The target is Activator of Hsp90 ATPase homologue 1/2-like C-terminal domain-containing protein.

Target sequence: MVVKTGTIRQRLLIASVTPKEVYSALIDPKKHSAFTGSRATCDPRRGGKFNAWDKYISGKNLELVKGKKIVQEWKTSEWPEDYPSSILELTFTRKKGGTELRMVHSKVPASQVAKYSEGWGTSYWEPLKEYFGRTVRIETKPKSPKNWEENFSCR

Starting minibinder sequence: SEEESKYIDELFDFLDKKMDQLFEEFKKELEKGNMDALKYIHLMSNVRKMLKRVNPKAMTKEQKKEKKRLTKKLDKKMKEMQKLIEEKKKQ

Predicted structure:
């Protein structure tokens, strides 16, 4: 059976950080876990395996150029076992004011393109920007439980 | 402080109940067949983020034990969610 595929292309500027810092956040499992809130592992070598989002995402590193490029085989636990992996390519370029991240996510099953296009933004880029923004909140007075619900009220 | 300690107790109780709620919602949506699995994994991960935001110096010894229990519960729920996803795709 031939599965139709598509390509997701995204580009963003992450202010006040270097390409090496952005690269490290995506490859170092402690940093990846910190910005996503989910567990990640990564053997940071060509051919090394990785997972993310508590094993929902898994794959293999195809090319790692420190501070410049990540290329990975990429799949989710929802995909049938005989489904070929997609290809994720991330590049990091120094720009005025920060780092440009370019993503080309190819060979994505066509039915999943819209979902993953949105998911990259909500589950990766927004948390990553927050992580680098270093929002510090010191709680000196109690918050109501209703404010905590805001963390669970999306969709 | 006493106010800070009460806040932490209330937060931990909220998160404990929220994990159960999210897990039950996940199971119901998974049985329907068109669930966005990442949505629930992400919502559950926000529990971990909120647990990590609690100042270690503000917690009593008992609250530190409770944070550890909640973290273990979260890890167990995440593992079970992943197992159910894997089982569903084989049907």
């Amino acid at each position: 059976m031939v599965v139709k595929t598509g390509t997701i292309r995204q580009r963003l500027l992450i202010a006040s950080v270097t390409p090496k810092e952005v690269y490290s956040a995506l490859i170092d499992p402690k940093k990846h876990s910190a910005f996503t809130g989910s567990r990640a592992t990564c053997d940071p070598r060509r051919g090394g395996k990785f997972n993310a989002w508590d094993k929902y995402i898994s794959g293999k590193n195809l090319e790692l150029v420190k501070g410049k490029k990540i290329v990975q085989e990429w799949k989710t636990s929802e995909w049938p076992e005989d489904y070929p992996s997609s290809i994720l390519e991330l590049t990091f370029t120094r720009k005025k004011g920060g780092t440009e991240l370019r993503m080309v996510h190819s060979k994505v099953p066509a039915s999943q393109v819209a979902k993953y296009s949105e998911g990259w933004g909500t589950s990766y880029w927004e948390p990553l920007k927050e992580y680098f923004g270093r929002t510090v909140r010191i709680e000196t007075k109690p918050k109501s439980p209703k404010n905590w619900e805001e963390n669970f009220s999306c969709r | 402080s006493e106010e800070e300690s009460k806040y932490i107790d209330e937060l931990f109780d909220f998160l404990d109940k929220k994990m159960d709620q999210l897990f039950e919602e996940f199971k119901k949506e998974l049985e329907k067949g068109n669930m966005d699995a990442l949505k629930y994994i992400h919502l559950m991960s926000n529990v971990r983020k909120m647990l990590k935001r609690v100042n270690p110096k503000a917690m009593t010894k008992e609250q530190k034990k409770e944070k550890k229990r909640l973290t273990k519960k979260l890890d167990k729920k995440m593992k079970e969610m992943q197992k159910l996803i894997e089982e569903k795709k084989k049907q």

All structures and binding effects described here were predicted by computation, and none was measured.

## Mutant 1: K18E + N46L

In the binder's first helix, K18 formed a salt bridge with target E149. In the second, N46 hydrogen-bonded to the backbone of target N151, and both residues lay against target F152. K18E + N46L probably left the binder holding the target far less tightly. No reliable pose emerged. Charge repulsion and a forfeited hydrogen bond were both plausible causes.

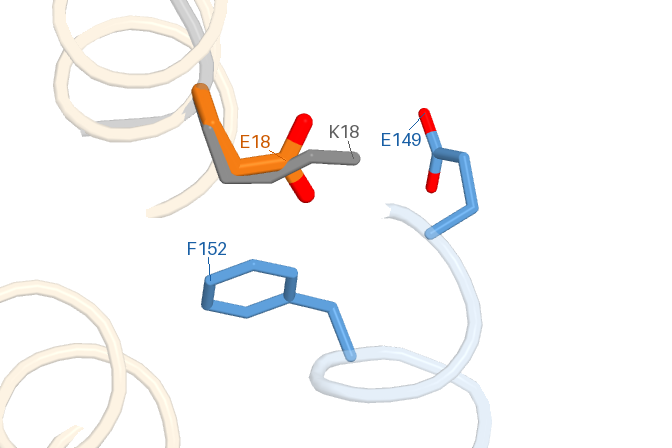
K18E overlaid on the earlier pose near target E149 and F152, with the old side chain gray, the new one orange and target residues blue. These views use one predicted model apiece and draw its polar contacts as dashes; only those that persist from model to model count as bonds in the text.

## Mutant 2: K18R

This edit exchanged the lysine paired with target E149 for another cation. With K18R introduced, predicted affinity fell steeply. The binder could not be placed with confidence, so the cause was unclear, but positive charge alone did not seem sufficient here.

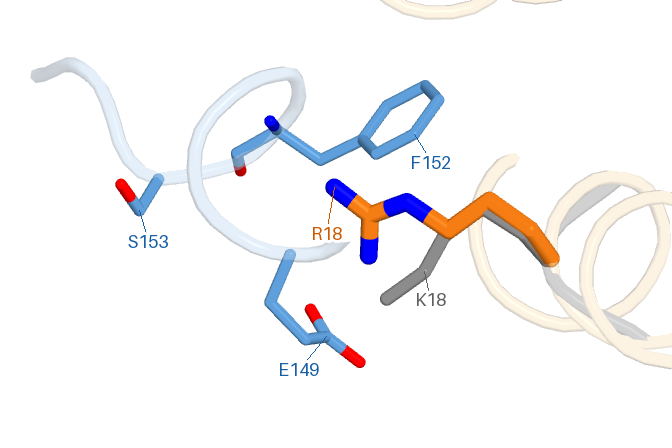
K18R overlaid on the earlier pose near target E149, F152 and S153.

## Mutant 3: D36E + V47K

Binder D36, in the loop before helix 2, touched target K115, while V47 rested on target F152. Against the best design so far, D36E + V47K likely lost heavily on binding. The model gave no dependable pose. A charge at a hydrophobic contact could have been costly, although the loop edit may also have mattered.

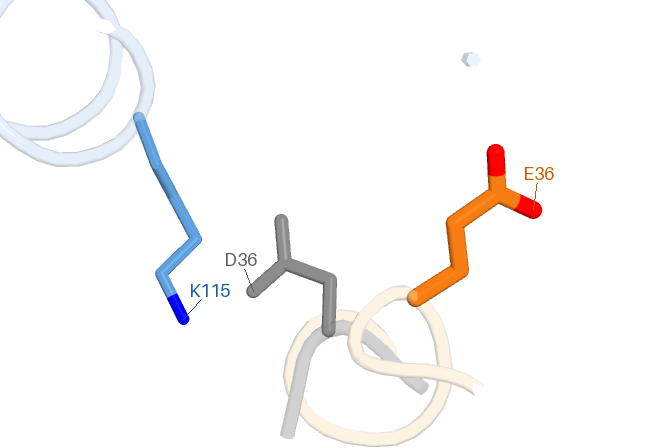
D36E overlaid on the earlier pose beside target K115.

## Mutant 4: K18F + N46K

These edits replaced the binder's partners for target E149 and the N151 backbone. K18F + N46K probably left the binder less tightly bound. Both new side chains met target F152, but the two polar links vanished, and binder Y7 and E10 let go of target W148. Packing on F152 apparently could not make up for those losses.

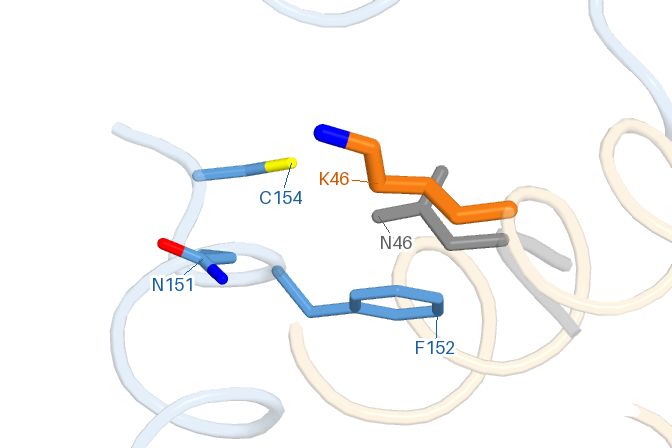
N46K with target N151, F152 and C154.

## Mutant 5: L43I + S45G

In binder helix 2, L43 touched target F152, and S45 sat against target G37 and S38 while hydrogen-bonding to the T36 backbone. With L43I + S45G introduced, computed affinity dropped sharply. No trustworthy pose remained. Glycine lacks the hydroxyl and tends to destabilize helices, which offered one possible explanation.

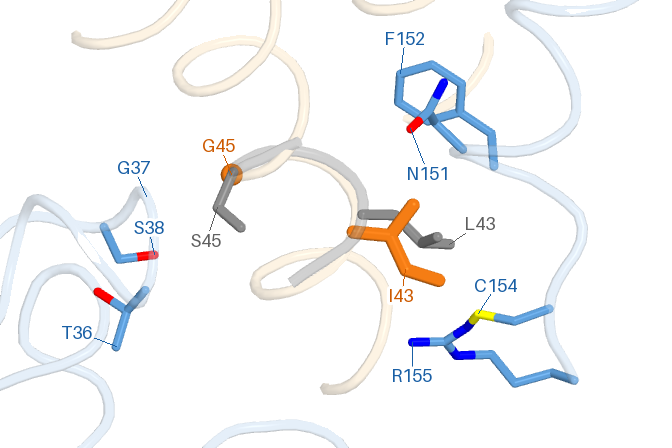
L43I and S45G overlaid on the earlier pose near target T36, G37, S38 and F152.

## Mutant 6: K39M + Q82N

Binder K39 had no consistent target contact, whereas Q82, in helix 3, hydrogen-bonded to target S77 and the K55 backbone. Against the best design so far, K39M + Q82N likely bound far more weakly. The pose was uncertain. Asparagine may have been too short to bridge those partners, though its effect was not isolated.

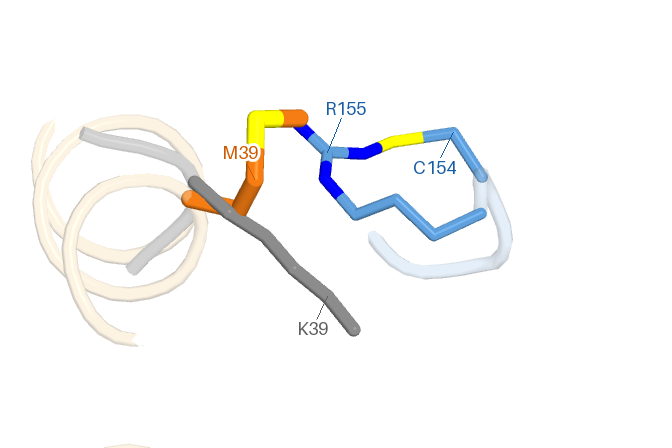
K39M overlaid on the earlier pose near target C154 and R155.

## Mutant 7: A37V + L38A

At the start of binder helix 2, A37 touched target Y56 and E78, and L38 touched target W53, Y56 and S123. A37V + L38A probably loosened binding greatly. V37 only grazed E78, and A38 kept Y56 alone. The pair likely left this aromatic patch poorly filled.

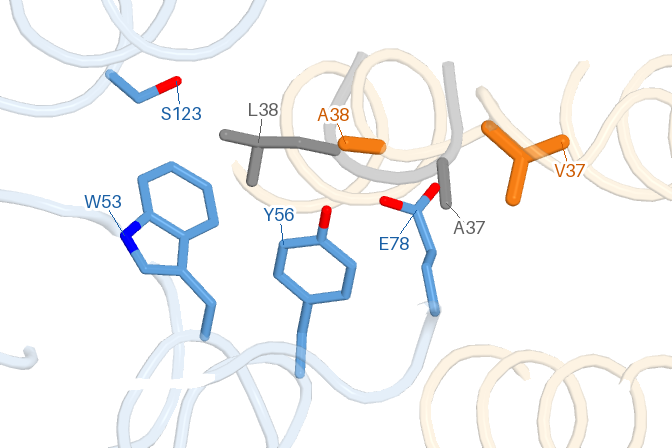
L38A and A37V with target W53, Y56, E78 and S123.

## Mutant 8: L38Y + K89R

Binder L38 lay against target W53, Y56 and S123, and K89, at the end of helix 3, hydrogen-bonded to the backbone of target W79. With L38Y + K89R introduced, predicted affinity held about steady. Y38 retained Y56 and bonded to the backbone of target K115, but left W53 and S123. R89 traded its hydrogen bond for a salt bridge with target E81 and nearby packing. Gains and losses seemingly balanced, and the starting design stayed in place.

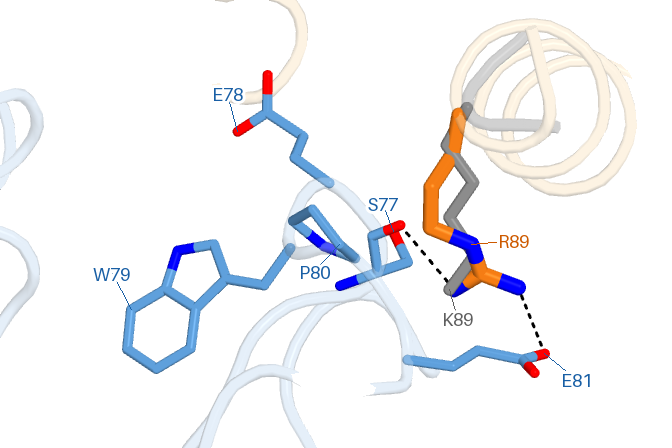
K89R with target S77, E78, W79, P80 and E81.

## Mutant 9: E4R + E86D

Binder E4 made no lasting target contact, and E86 only brushed target S77. Against the best design so far, E4R + E86D likely lost by a wide margin. No convincing pose was found, and the sparse original contacts did not explain why.

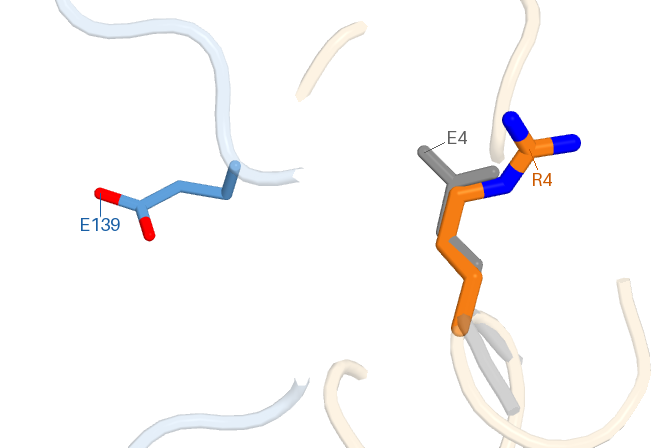
E4R overlaid on the earlier pose near target E139.

## Mutant 10: M35V

Binder M35, in the loop before helix 2, made only glancing contact with target E78. M35V probably left the binder gripping the target more tightly, and it was carried forward. V35 merely skimmed target E78 and K115, too little to explain the gain. The branched side chain may have restrained the loop.

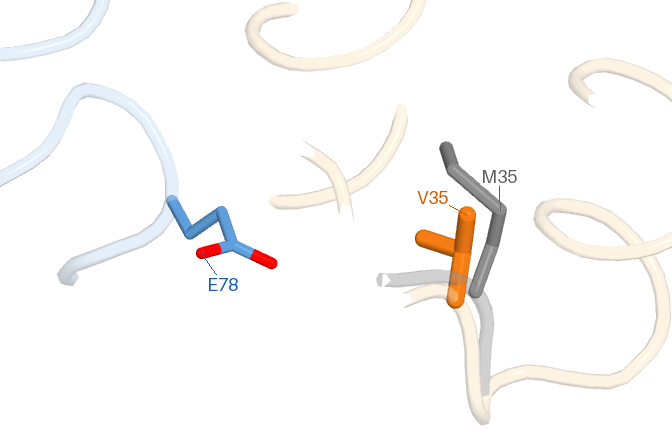
M35V beside target E78.

## Mutant 11: R53K

In the design carrying V35, binder R53 lightly touched target I138, E139 and N151. With R53K introduced, modelled affinity was essentially unchanged, and arginine stayed. K53 brushed target R137, I138 and E139, while binder K39 lost contact with target C154. Either long cation seemed adequate at this loosely engaged edge.

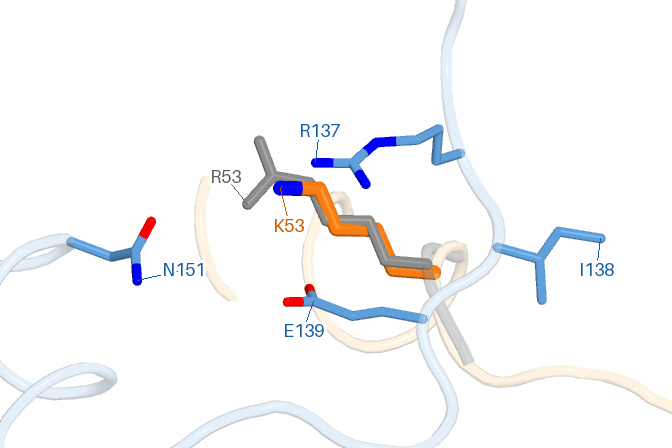
R53K with target R137, I138, E139 and N151.

## Mutant 12: H42R + K52R

In binder helix 2, H42 touched target W53 and hydrogen-bonded to target S123, while K52 had no regular partner. Against the best design so far, H42R + K52R likely won on binding, and both edits were kept. R42 preserved the histidine's contacts, reached target T122 and bonded to the backbone of target R155. R52 bonded to the backbone of target S33. Arginine's reach and multiple donors may have outweighed the lost contacts of binder L38 with target S123 and binder S45 with target T36. Neither edit could be credited alone.

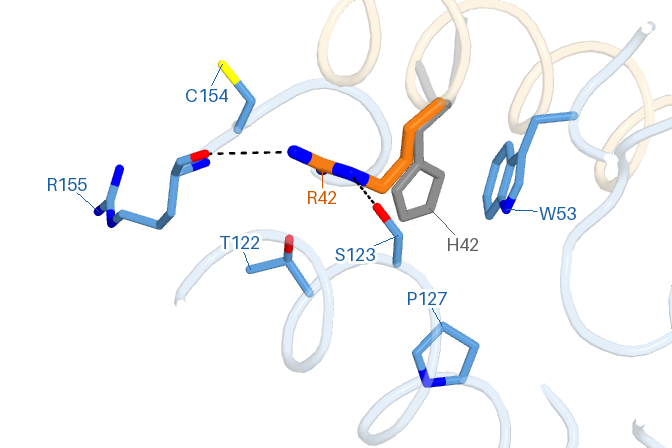
H42R with target W53, T122, S123, P127, C154 and R155.

## Mutant 13: L11A + D75W

Binder L11, in helix 1, rested on target W148. D75, in helix 3, formed a salt bridge with target R39, despite lying near the like-charged target D54. L11A + D75W probably left the binder far less tightly bound. A11 still touched W148, and W75 lay against R39 without the ion pair. Reduced hydrophobic cover, the missing charge or both could have been responsible.

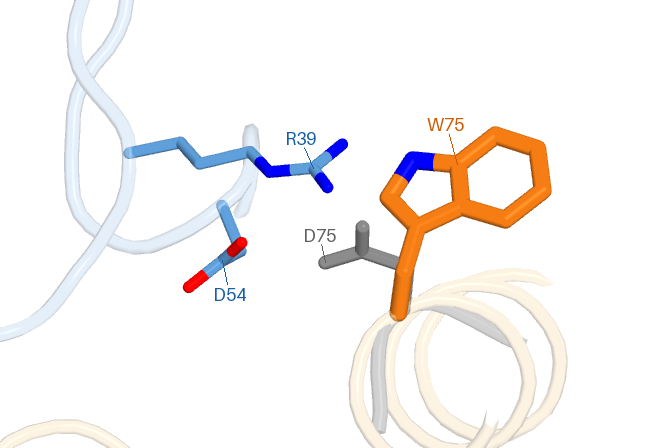
D75W with target R39 and D54.

## Mutant 14: L11M + L43I

Binder L11 contacted target W148, and L43 contacted target F152 and C154. With L11M + L43I introduced, predicted affinity stayed about level, and the edits were not adopted. Both replacements kept those contacts, and binder S45 regained its bond to the target T36 backbone. Similar-sized hydrophobic residues appeared acceptable here. This cast more suspicion on S45G in mutant 5, although the surrounding sequence had since changed.

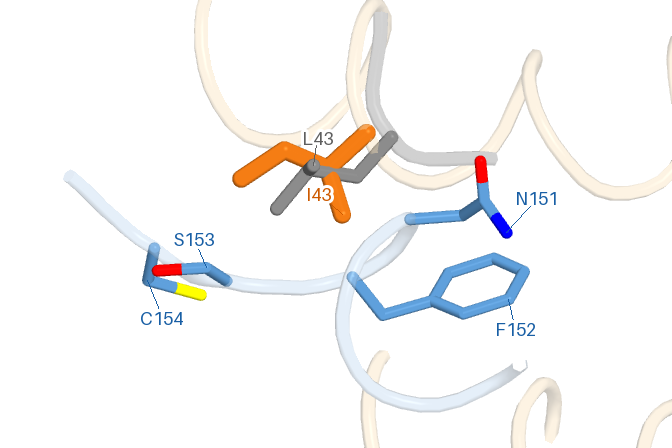
L43I with target N151, F152, S153 and C154.

## Mutant 15: A37S + L38W

In the best design so far, binder A37 touched target E78, and L38 touched target W53 and Y56. Against that design, A37S + L38W likely won on binding by a large margin, and both edits were carried forward. S37 rested on Y56. W38 kept the leucine's partners and also reached target I57, W74, Y116, G119, W120, S123 and Y124. In the adjoining loop, binder N34 and the V35 backbone gained hydrogen bonds to target K115.

The broad indole ring seemed to fill an aromatic pocket that leucine only partly occupied. Alanine had been too small to enter it, and tyrosine had turned toward K115, so shape probably mattered as well as size. Even so, W38 was never tested apart from S37.

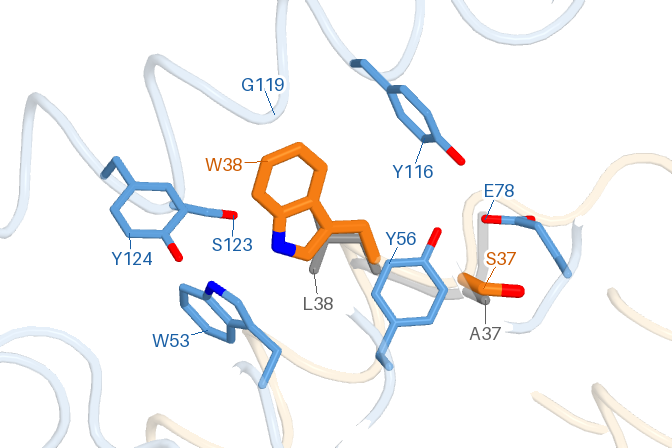
L38W and A37S with target W53, Y56, E78, Y116, G119, S123 and Y124.

## Mutant 16: F14L

Binder F14, in helix 1, lay across target W148, E149 and F152. F14L probably left the binder holding the target about as tightly, and phenylalanine was retained. L14 kept only W148, but binder Y7 and the R53 backbone gained hydrogen bonds to target E139. These may have offset the reduced packing.

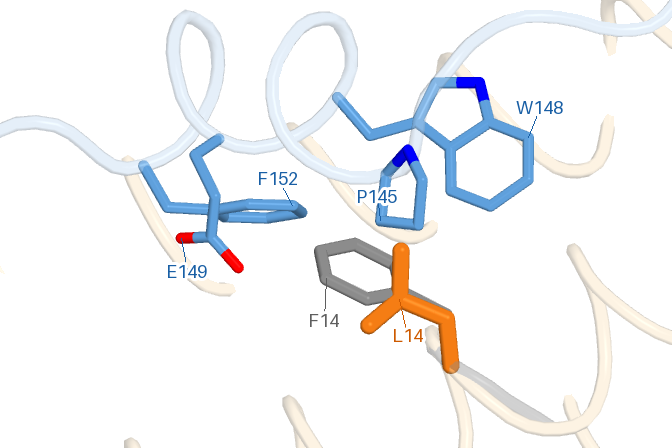
F14L with target P145, W148, E149 and F152.

## Mutant 17: L15M + S37Q

Binder L15 touched target F152, and S37 touched target Y56. With L15M + S37Q introduced, predicted affinity fell. M15 had no stable contact. Q37 added hydrogen bonds to target S77 and E78, but binder N34 and V35 lost theirs to target K115, and binder D36 came near the like-charged E78. A displaced loop and thinner cover on F152 could each have contributed.

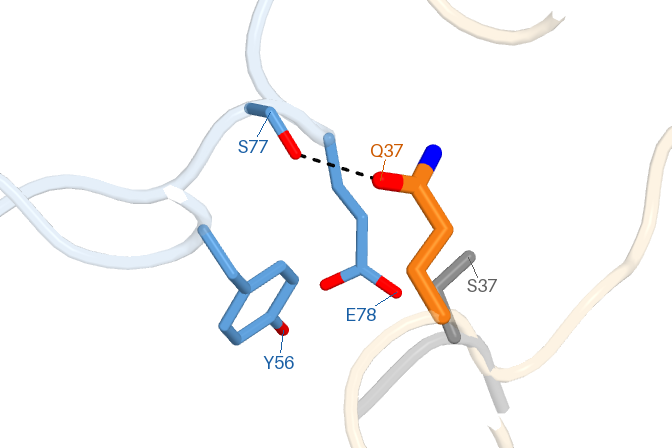
S37Q with target Y56, S77 and E78.

## The final design

The best design overall was mutant 15, carrying M35V + A37S + L38W + H42R + K52R. It had a confidently modelled interface and was predicted to bind far better than the start.

Final sequence: SEEESKYIDELFDFLDKKMDQLFEEFKKELEKGNVDSWKYIRLMSNVRKMLRRVNPKAMTKEQKKEKKRLTKKLDKKMKEMQKLIEEKKKQ

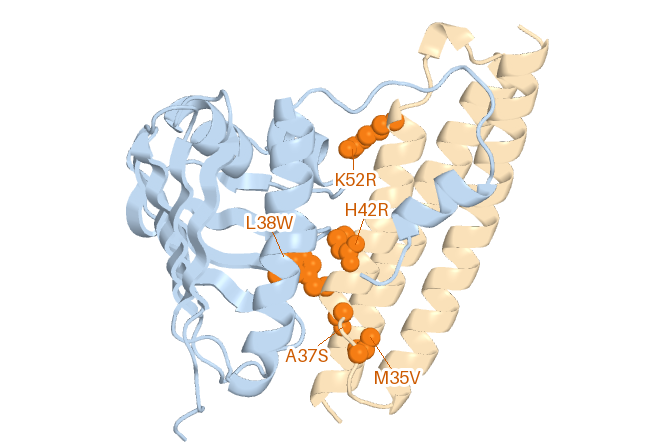
The final complex, with the target pale blue, the binder pale orange and side chains that differ from the start shown as orange spheres.

## What the predictions favored

The predictions favored covering two aromatic regions of the target. The pocket around target W53, Y56, W74, W120 and Y124 was best served by tryptophan at binder position 38, beside a small serine at 37. Valine at 35 was preferred to methionine in the loop facing target K115. Target W148 and F152 were covered by binder Y7, L11, F14, L15, L22, L43, V47 and M50, with similar hydrophobic side chains tolerated at 11, 14 and 43.

Around these regions, the favored design used polar side chains of suitable reach. Binder K18, R48 and D75 paired with target E149, D54 and R39, respectively. Binder N46 and R52 bonded to the target backbone, Q82 bonded to target S77, and R42 lay against target W53, T122 and S123.

The predictions argued against replacing K18, even with arginine. Mostly on the evidence of paired edits, they also discouraged alanine at 11 or 38, glycine at 45, a charge at 47, larger side chains at 37, and disturbing the polar links at 46, 75 and 82.